# Mutating a nanobody against endodeoxyribonuclease RusA

Target, endodeoxyribonuclease RusA: MTTFFMPMIPPTSTHQQQGHTVDKHGVHHFYKRNNGEAEAKLAAHLMKHIPEQPYHGAVQVIVKWCYPIKAKHQDGEPYTNKPDVDNLCKALFDIMTRLHYWGDDKQIYSAVVEKYWADVPGVFVQITEAEKEELK

Starting nanobody, numbered sequentially along its chain: ELQLVESGGGLVQAGGSLTVSCAASGDTSGIAVMGWSRQAPGKERELVAEILVNGSTYYADTVKGRFTISRDNAKNTLYLQMNSLKPEDTAMYYCAALTINERGVNDHWGQGTQVTVSG

Here is the predicted structure of the unmutated complex.
């Protein structure tokens, strides 16, 4: 089980640009993600928490996106502004895959992704490998 | 801008060895991952090996035990030592880098070097 917290302001926008074109000669022409400063900070934090060995089995990932409190909101209150949880999840898992937390994000059989207003802004991550008997 | 230039490709007999190199130049700041991918005719590009800035290495199952990735940080040069080559290793080999800096998270690719394994 791996657990860590990345102190940062979470992304307030995401650009889920996936793909590349392949020309008639088979050459890949990738297009850049429109990455904000927050995505770069996320990646830099994730560099610090790379497991010594990639997870090889099925994993559950719990992610809590903690946004800095504004106005009347309270610590632990659900955050219902954009970005959507699925876009945040995809951005995070893409970077984690590139940094070899696992071989392929298909290994993620369960993802719990929550957004909150919080006194301490950041991103909480917990990775738990499923037991072999539970996988079968 | 970061530039990646591969070299060292060529023709080699099955069972032989070859080293390909990738020189990184220009803005080399923020390189977090460097690696090699390959594309054989009629196949999709596949990851071969990567090395992270912390020195951790990762290999595709198809090359594990035969290929060794390394980096000379002083020369900003990435190497792939390929041993026990098989005809199935025939492909265009591309150097790649992932940068993490103030401009975001970006992928960079070289133009490739051809490796052909006969026999």
């Amino acid at each position: 089980m791996t657990t860590f917290f990345m102190p940062m302001i979470p992304p307030t926008s995401t650009h889920q640009q996936q793909g590349h074109t392949v020309d008639k000669h088979g050459v890949h022409h990738f297009y850049k993600r429109n990455n904000g400063e927050a995505e770069a900070k996320l990646a830099a934090h994730l560099m610090k928490h790379i497991p010594e060995q990639p997870y090889h089995g099925a994993v559950q990932v719990i992610v809590k996106w903690c946004y800095p409190i504004k106005a009347k909101h309270q610590d632990g209150e659900p955050y219902t502004n954009k970005p959507d949880v699925d876009n945040l999840c995809k951005a995070l898992f893409d970077i984690m895959t590139r940094l070899h937390y696992w071989g392929d994000d298909k290994q993620i059989y369960s993802a719990v992704v929550e957004k909150y207003w919080a006194d301490v802004p950041g991103v909480f991550v917990q990775i738990t490998e499923a037991e072999k008997e539970e996988l079968k | 801008e970061l530039q990646l230039v591969e070299s060292g490709g060529g023709l080699v007999q099955a069972g032989g060895s070859l080293t390909v190199s990738c020189a990184a130049s220009g803005d080399t700041s923020g390189i977090a991952v460097m690696g090699w991918s390959r594309q054989a005719p009629g196949k999709e590009r596949e990851l071969v090996a990567e090395i992270l800035v912390n020195g951790s290495t990762y290999y595709a199952d198809t090359v594990k035990g035969r290929f060794t990735i390394s980096r000379d940080n002083a020369k900003n040069t990435l190497y792939l030592q390929m041993n026990s080559l098989k005809p199935e290793d025939t492909a265009m080999y591309y150097c790649a880098a992932l940068t993490i800096n103030e401009r975001g998270v970006n992928d960079h690719w070289g133009q490739g070097t051809q490796v052909t394994v006969s026999g």

All structures and binding outcomes here are computed predictions, not measurements.

Round 1. A32V+V33W+G104V+D107Y on the binder: predicted binding is far down against the starting design. Originally, binder A32 rests on target M47, V33 and G104 only graze the target, and D107 lies against target F30 while forming a salt bridge with target R98. The variant cannot be placed reliably. Four larger side chains may crowd the interface, but no single mutation can be blamed.

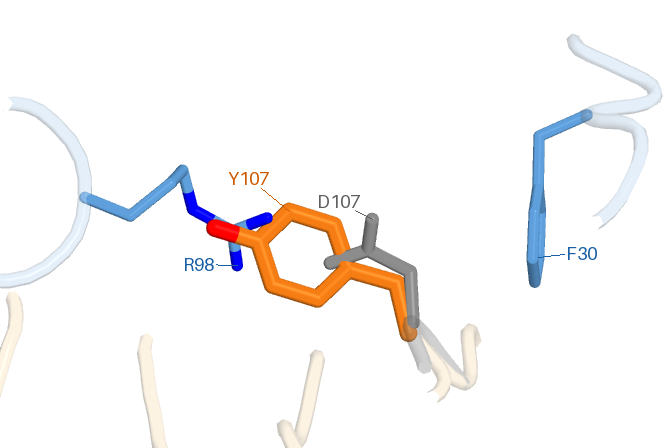
D107Y overlaid on the earlier pose near target F30 and R98, with the old side chain gray, the new one orange and target residues blue. Here and below, any dashes link polar atoms that lie close in one sampled model; the text goes by what most predictions agree on, which may be fewer bonds.

Round 2. After S56R+L98F+E102P+R103S, the binder is predicted to bind tighter than the starting design. In CDR2, R56 hydrogen bonds to the backbone of target I50 and P51, where serine had no lasting contact. In CDR3, F98 extends leucine's packing on target R98 to L99. Two previously unengaged binder positions also join in: P102 brushes target E37 and A40, and S103 makes a backbone-to-backbone hydrogen bond with target G36. The credit cannot be divided, and all four mutations carry forward.

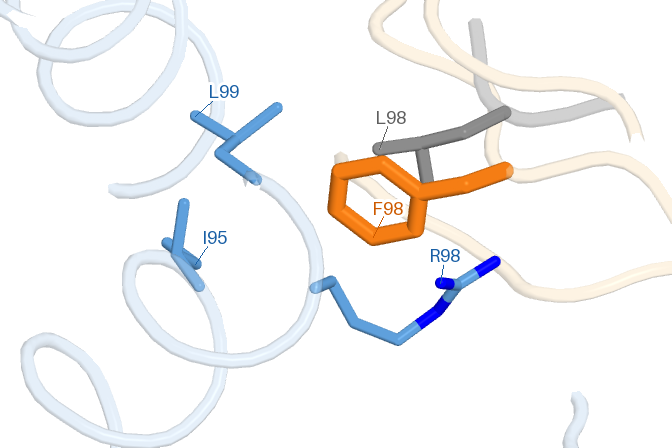
Binder L98F beside target I95, R98 and L99.

Round 3. The R56L+S103L+G104L+D107I variant is set against the best design so far, and its predicted binding is far inferior. Leucine cannot reproduce binder R56's hydrogen bonds to the target backbone, nor isoleucine D107's salt bridge with target R98. The other two leucines add bulk near target G36 and A40. Any of this could hurt, but there is no dependable pose to inspect.

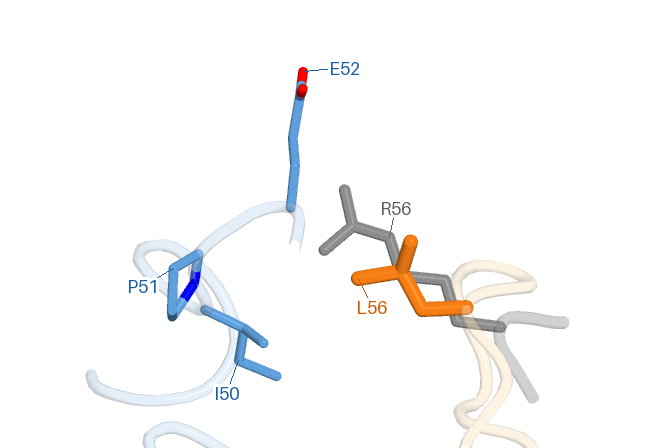
Binder R56L with target I50, P51 and E52.

Round 4. For the D107F variant, the predicted affinity declines. This CDR3 position trades its salt bridge with target R98 for packing on the same residue, and binder E50 loses its own salt bridge to that arginine. The phenyl ring apparently does not make up for losing both charge pairs.

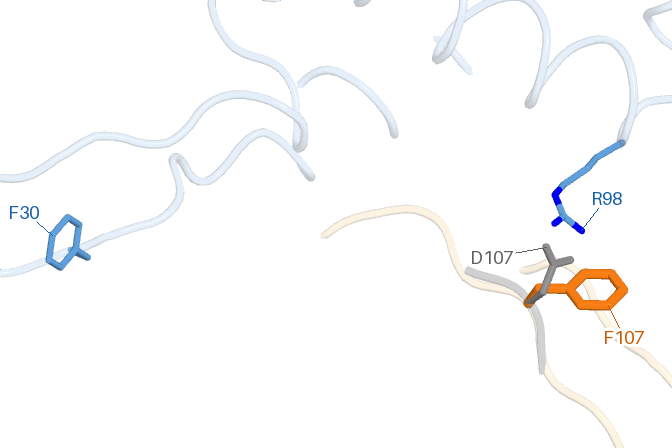
Binder D107F near target F30 and R98.

Round 5. Relative to the best design so far, E50D makes the modelled interaction stronger. Either acid at this CDR2 position forms a salt bridge with target R98 and both hydrogen bonds to and packs against target H100. The contacts therefore don't explain the gain, though the shorter side chain may give up less flexibility on binding. E50D is kept.

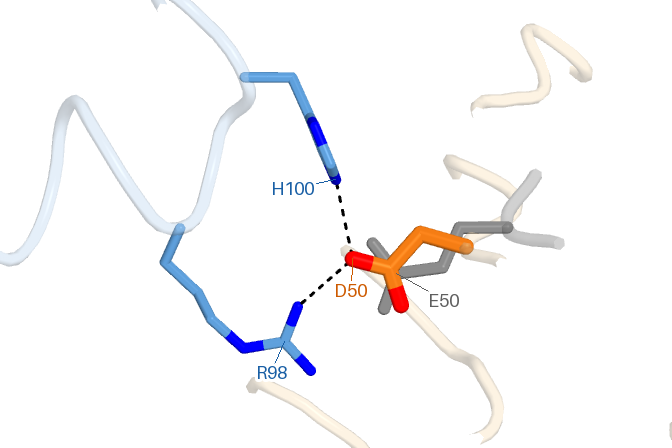
Binder E50D with target R98 and H100.

Round 6. L52H+R56N+F98R+D107Q on the binder: computed binding is sharply down against the best design so far. No trustworthy pose emerges. Binder L52 had only marginal contacts, but R56 bonded to target P51's backbone, F98 covered target I95, R98 and L99, and D107 paired with target R98. Adding a positive charge near that arginine while removing a negative one is a plausible problem, although the mutations are not separated.

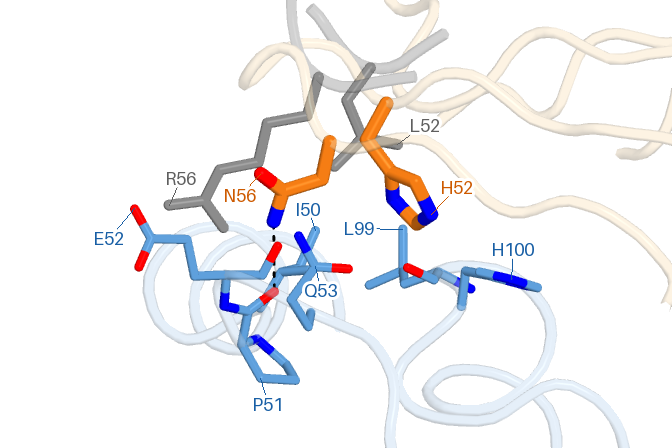
Binder R56N and L52H with target I50, P51, E52, Q53, L99 and H100.

Round 7. After V53Y, the binder is expected to bind about as before. In CDR2, valine only skims target M47, whereas tyrosine packs against it, and binder R56 picks up contact with target E52. The extra packing brings no clear predicted benefit, so V53 stays.

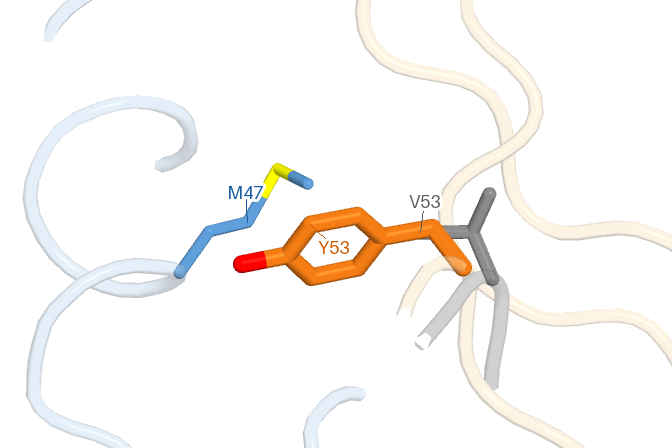
Binder V53Y next to target M47.

Round 8. Set against the best design so far, the F98Y variant is about equal in predicted binding. Tyrosine keeps the packing on target R98 and L99 but loses I95. An aromatic ring seems to serve with or without the hydroxyl, and the binder retains F98.

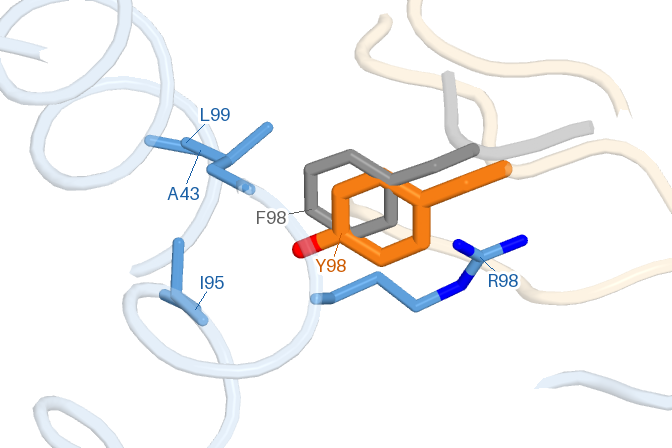
Binder F98Y among target A43, I95, R98 and L99.

Round 9. For the P102L variant, the computed affinity holds steady. Proline lightly touches target E37 and A40, and leucine is just as lightly engaged with target G36 and E37, although the pose shifts. This CDR3 side chain looks peripheral, and P102 stays.

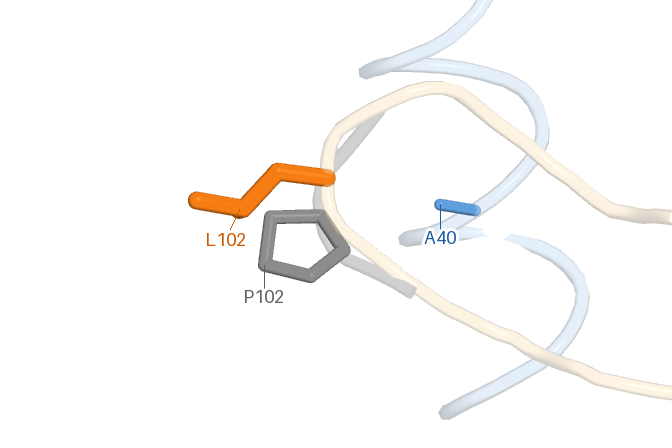
Binder P102L near target A40.

Round 10. Relative to the best design so far, V33Y+A97Y+V105N+H108I makes the predicted interaction much weaker. Beforehand, binder V33 sits on target R98 and V105 on target E39, while A97 and H108 just reach target R98 and Y31, respectively. The variant has no convincing placement. Two new tyrosines might crowd the arginine, but the other mutations could also contribute.

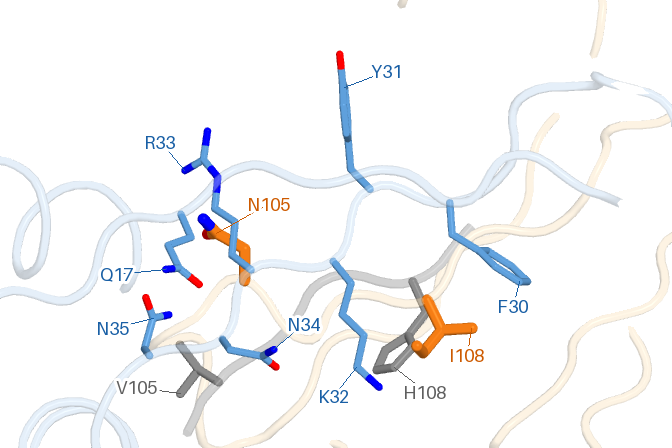
Binder V105N and H108I overlaid on the earlier pose, with target Q17 and F30 through N35.

Round 11. F98Q on the binder: expected binding is far down against the best design so far. Glutamine still lies against target R98 but gives up target I95 and L99, and a new contact between binder R56 and target E52 does not compensate. Since tyrosine is tolerated, this helical patch probably wants a broad, largely nonpolar surface, which a flexible amide cannot supply.

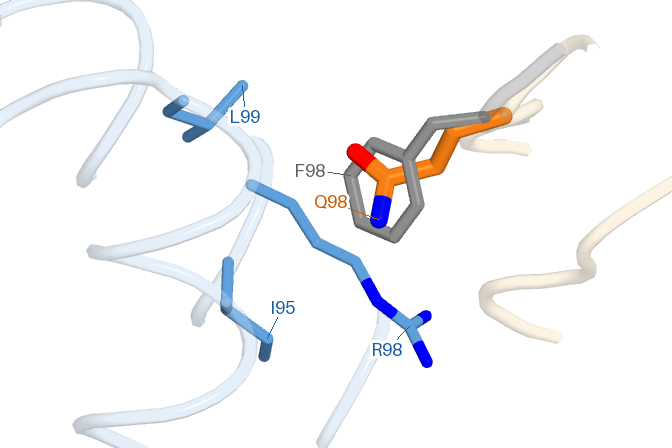
Binder F98Q beside target I95, R98 and L99.

Round 12. After Y58H, the binder is predicted to bind more loosely. The CDR2 tyrosine spans target P54 and H100, while the smaller histidine reaches only H100. Binder D50 also loses its salt bridge with target R98, even as R56 gains a hydrogen bond to target E52's backbone. The larger ring may both supply packing and help keep CDR2 seated.

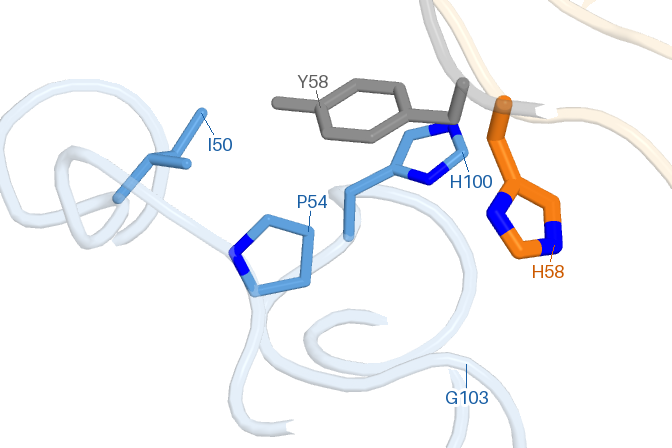
Binder Y58H with target I50, P54, H100 and G103.

Round 13. The R56Y+F98Y+N106L+D107Y variant is compared with the best design so far, and its modelled binding is far inferior. Binder Y56 packs against target P54 and H100 but forfeits the hydrogen bond to P51, Y98 loses target I95, and position 106 moves from target K32 to R33. Binder Y107 replaces the salt bridge to target R98 with packing and adds a backbone hydrogen bond with target K32. F98Y alone is roughly neutral, so suspicion falls on the other mutations or the combination.

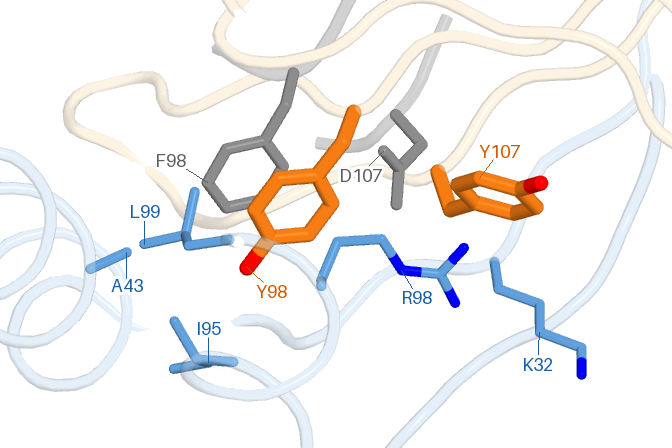
Binder F98Y and D107Y with target K32, A43, I95, R98 and L99.

Round 14. For the V33Y variant, the predicted affinity declines steeply. In CDR1, valine rests on target R98, and tyrosine reaches L99 as well. However, the pose shifts and binder D50 loses its salt bridge with target R98. The ring is probably too bulky here, which may also account for part of round 10.

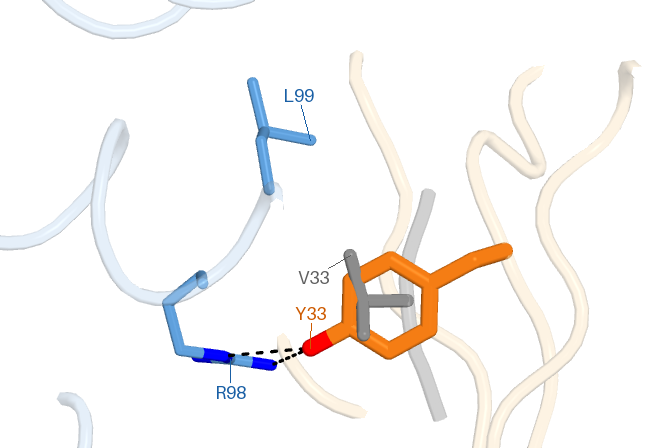
Binder V33Y next to target R98 and L99.

Round 15. Relative to the best design so far, N101D makes the computed interaction neither clearly stronger nor weaker. Both residues make only glancing contact with target A40, so the new CDR3 charge has no evident partner. N101 stays.

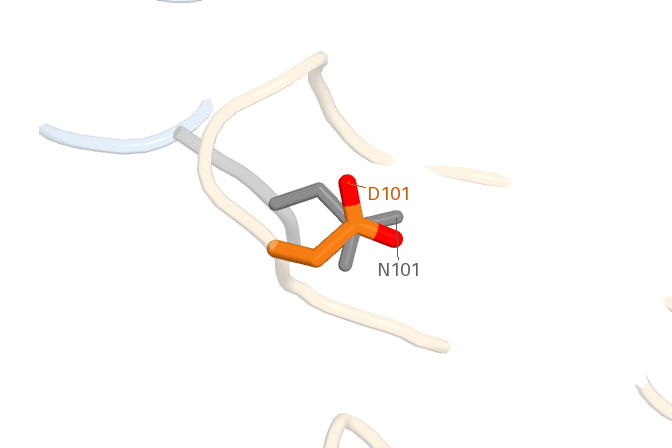
Binder N101D, with no target residue close enough to draw.

Round 16. D107H on the binder: predicted binding is up against the best design so far. Histidine gives up the salt bridge with target R98, packs against target K32 and R98, and forms a backbone-to-backbone hydrogen bond with K32. Binder R56 adds packing on target E52 and a hydrogen bond to its backbone. Unlike in round 4, binder position 50, now aspartate, keeps its salt bridge. Round 13's tyrosine also makes the K32 hydrogen bond, so the advantage may lie partly in the fit of a compact, polar ring. D107H is kept.

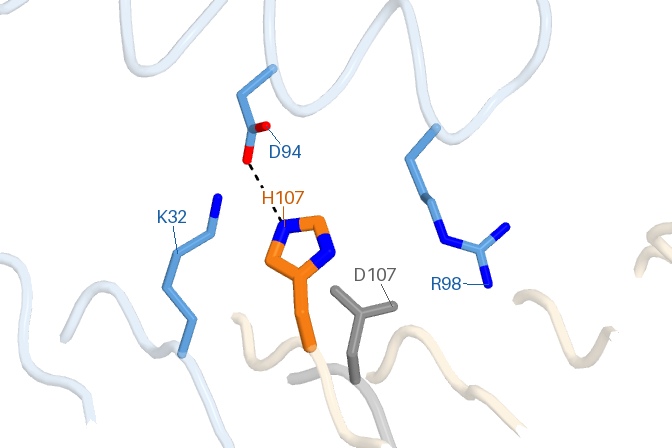
Binder D107H with target K32, D94 and R98.

The best design overall carries E50D+S56R+L98F+E102P+R103S+D107H. It is predicted to bind far better than the start, with a confidently modelled interface.

Final nanobody: ELQLVESGGGLVQAGGSLTVSCAASGDTSGIAVMGWSRQAPGKERELVADILVNGRTYYADTVKGRFTISRDNAKNTLYLQMNSLKPEDTAMYYCAAFTINPSGVNHHWGQGTQVTVSG

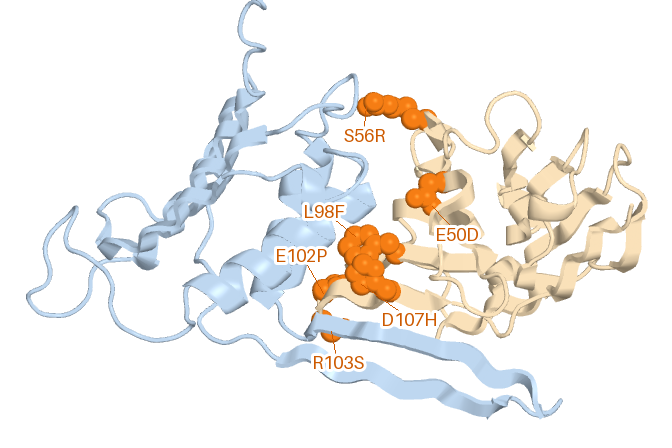
The final complex, with the target pale blue, the binder pale orange and side chains that differ from the start as orange spheres.

The predictions favor a binder that surrounds target R98 without crowding it. On the binder, that means a short acid at 50 for the salt bridge, an aromatic ring at 98 that also reaches target L99, a small valine at 33 and histidine at 107. Nearby, they favor tyrosine at 58 across target P54 and H100, and the best design has arginine at 56 bonding to the backbone of target P51 and E52, though that residue is never tested alone.

The rest of the modelled interface has binder A32 and I100 against the target helix bearing M47. Backbone hydrogen bonds run from binder S103, V105, H107 and W109 to target G36, N34, K32 and F30, respectively, and framework residues Q3, L4 and Q111 meet target V27 through H29.

The predictions argue against tyrosine at binder position 33, histidine at 58, glutamine at 98 and phenylalanine at 107. Every variant seen to lose position 50's salt bridge is expected to bind more weakly, while the mutations tried at lightly engaged positions 53, 101 and 102 change little.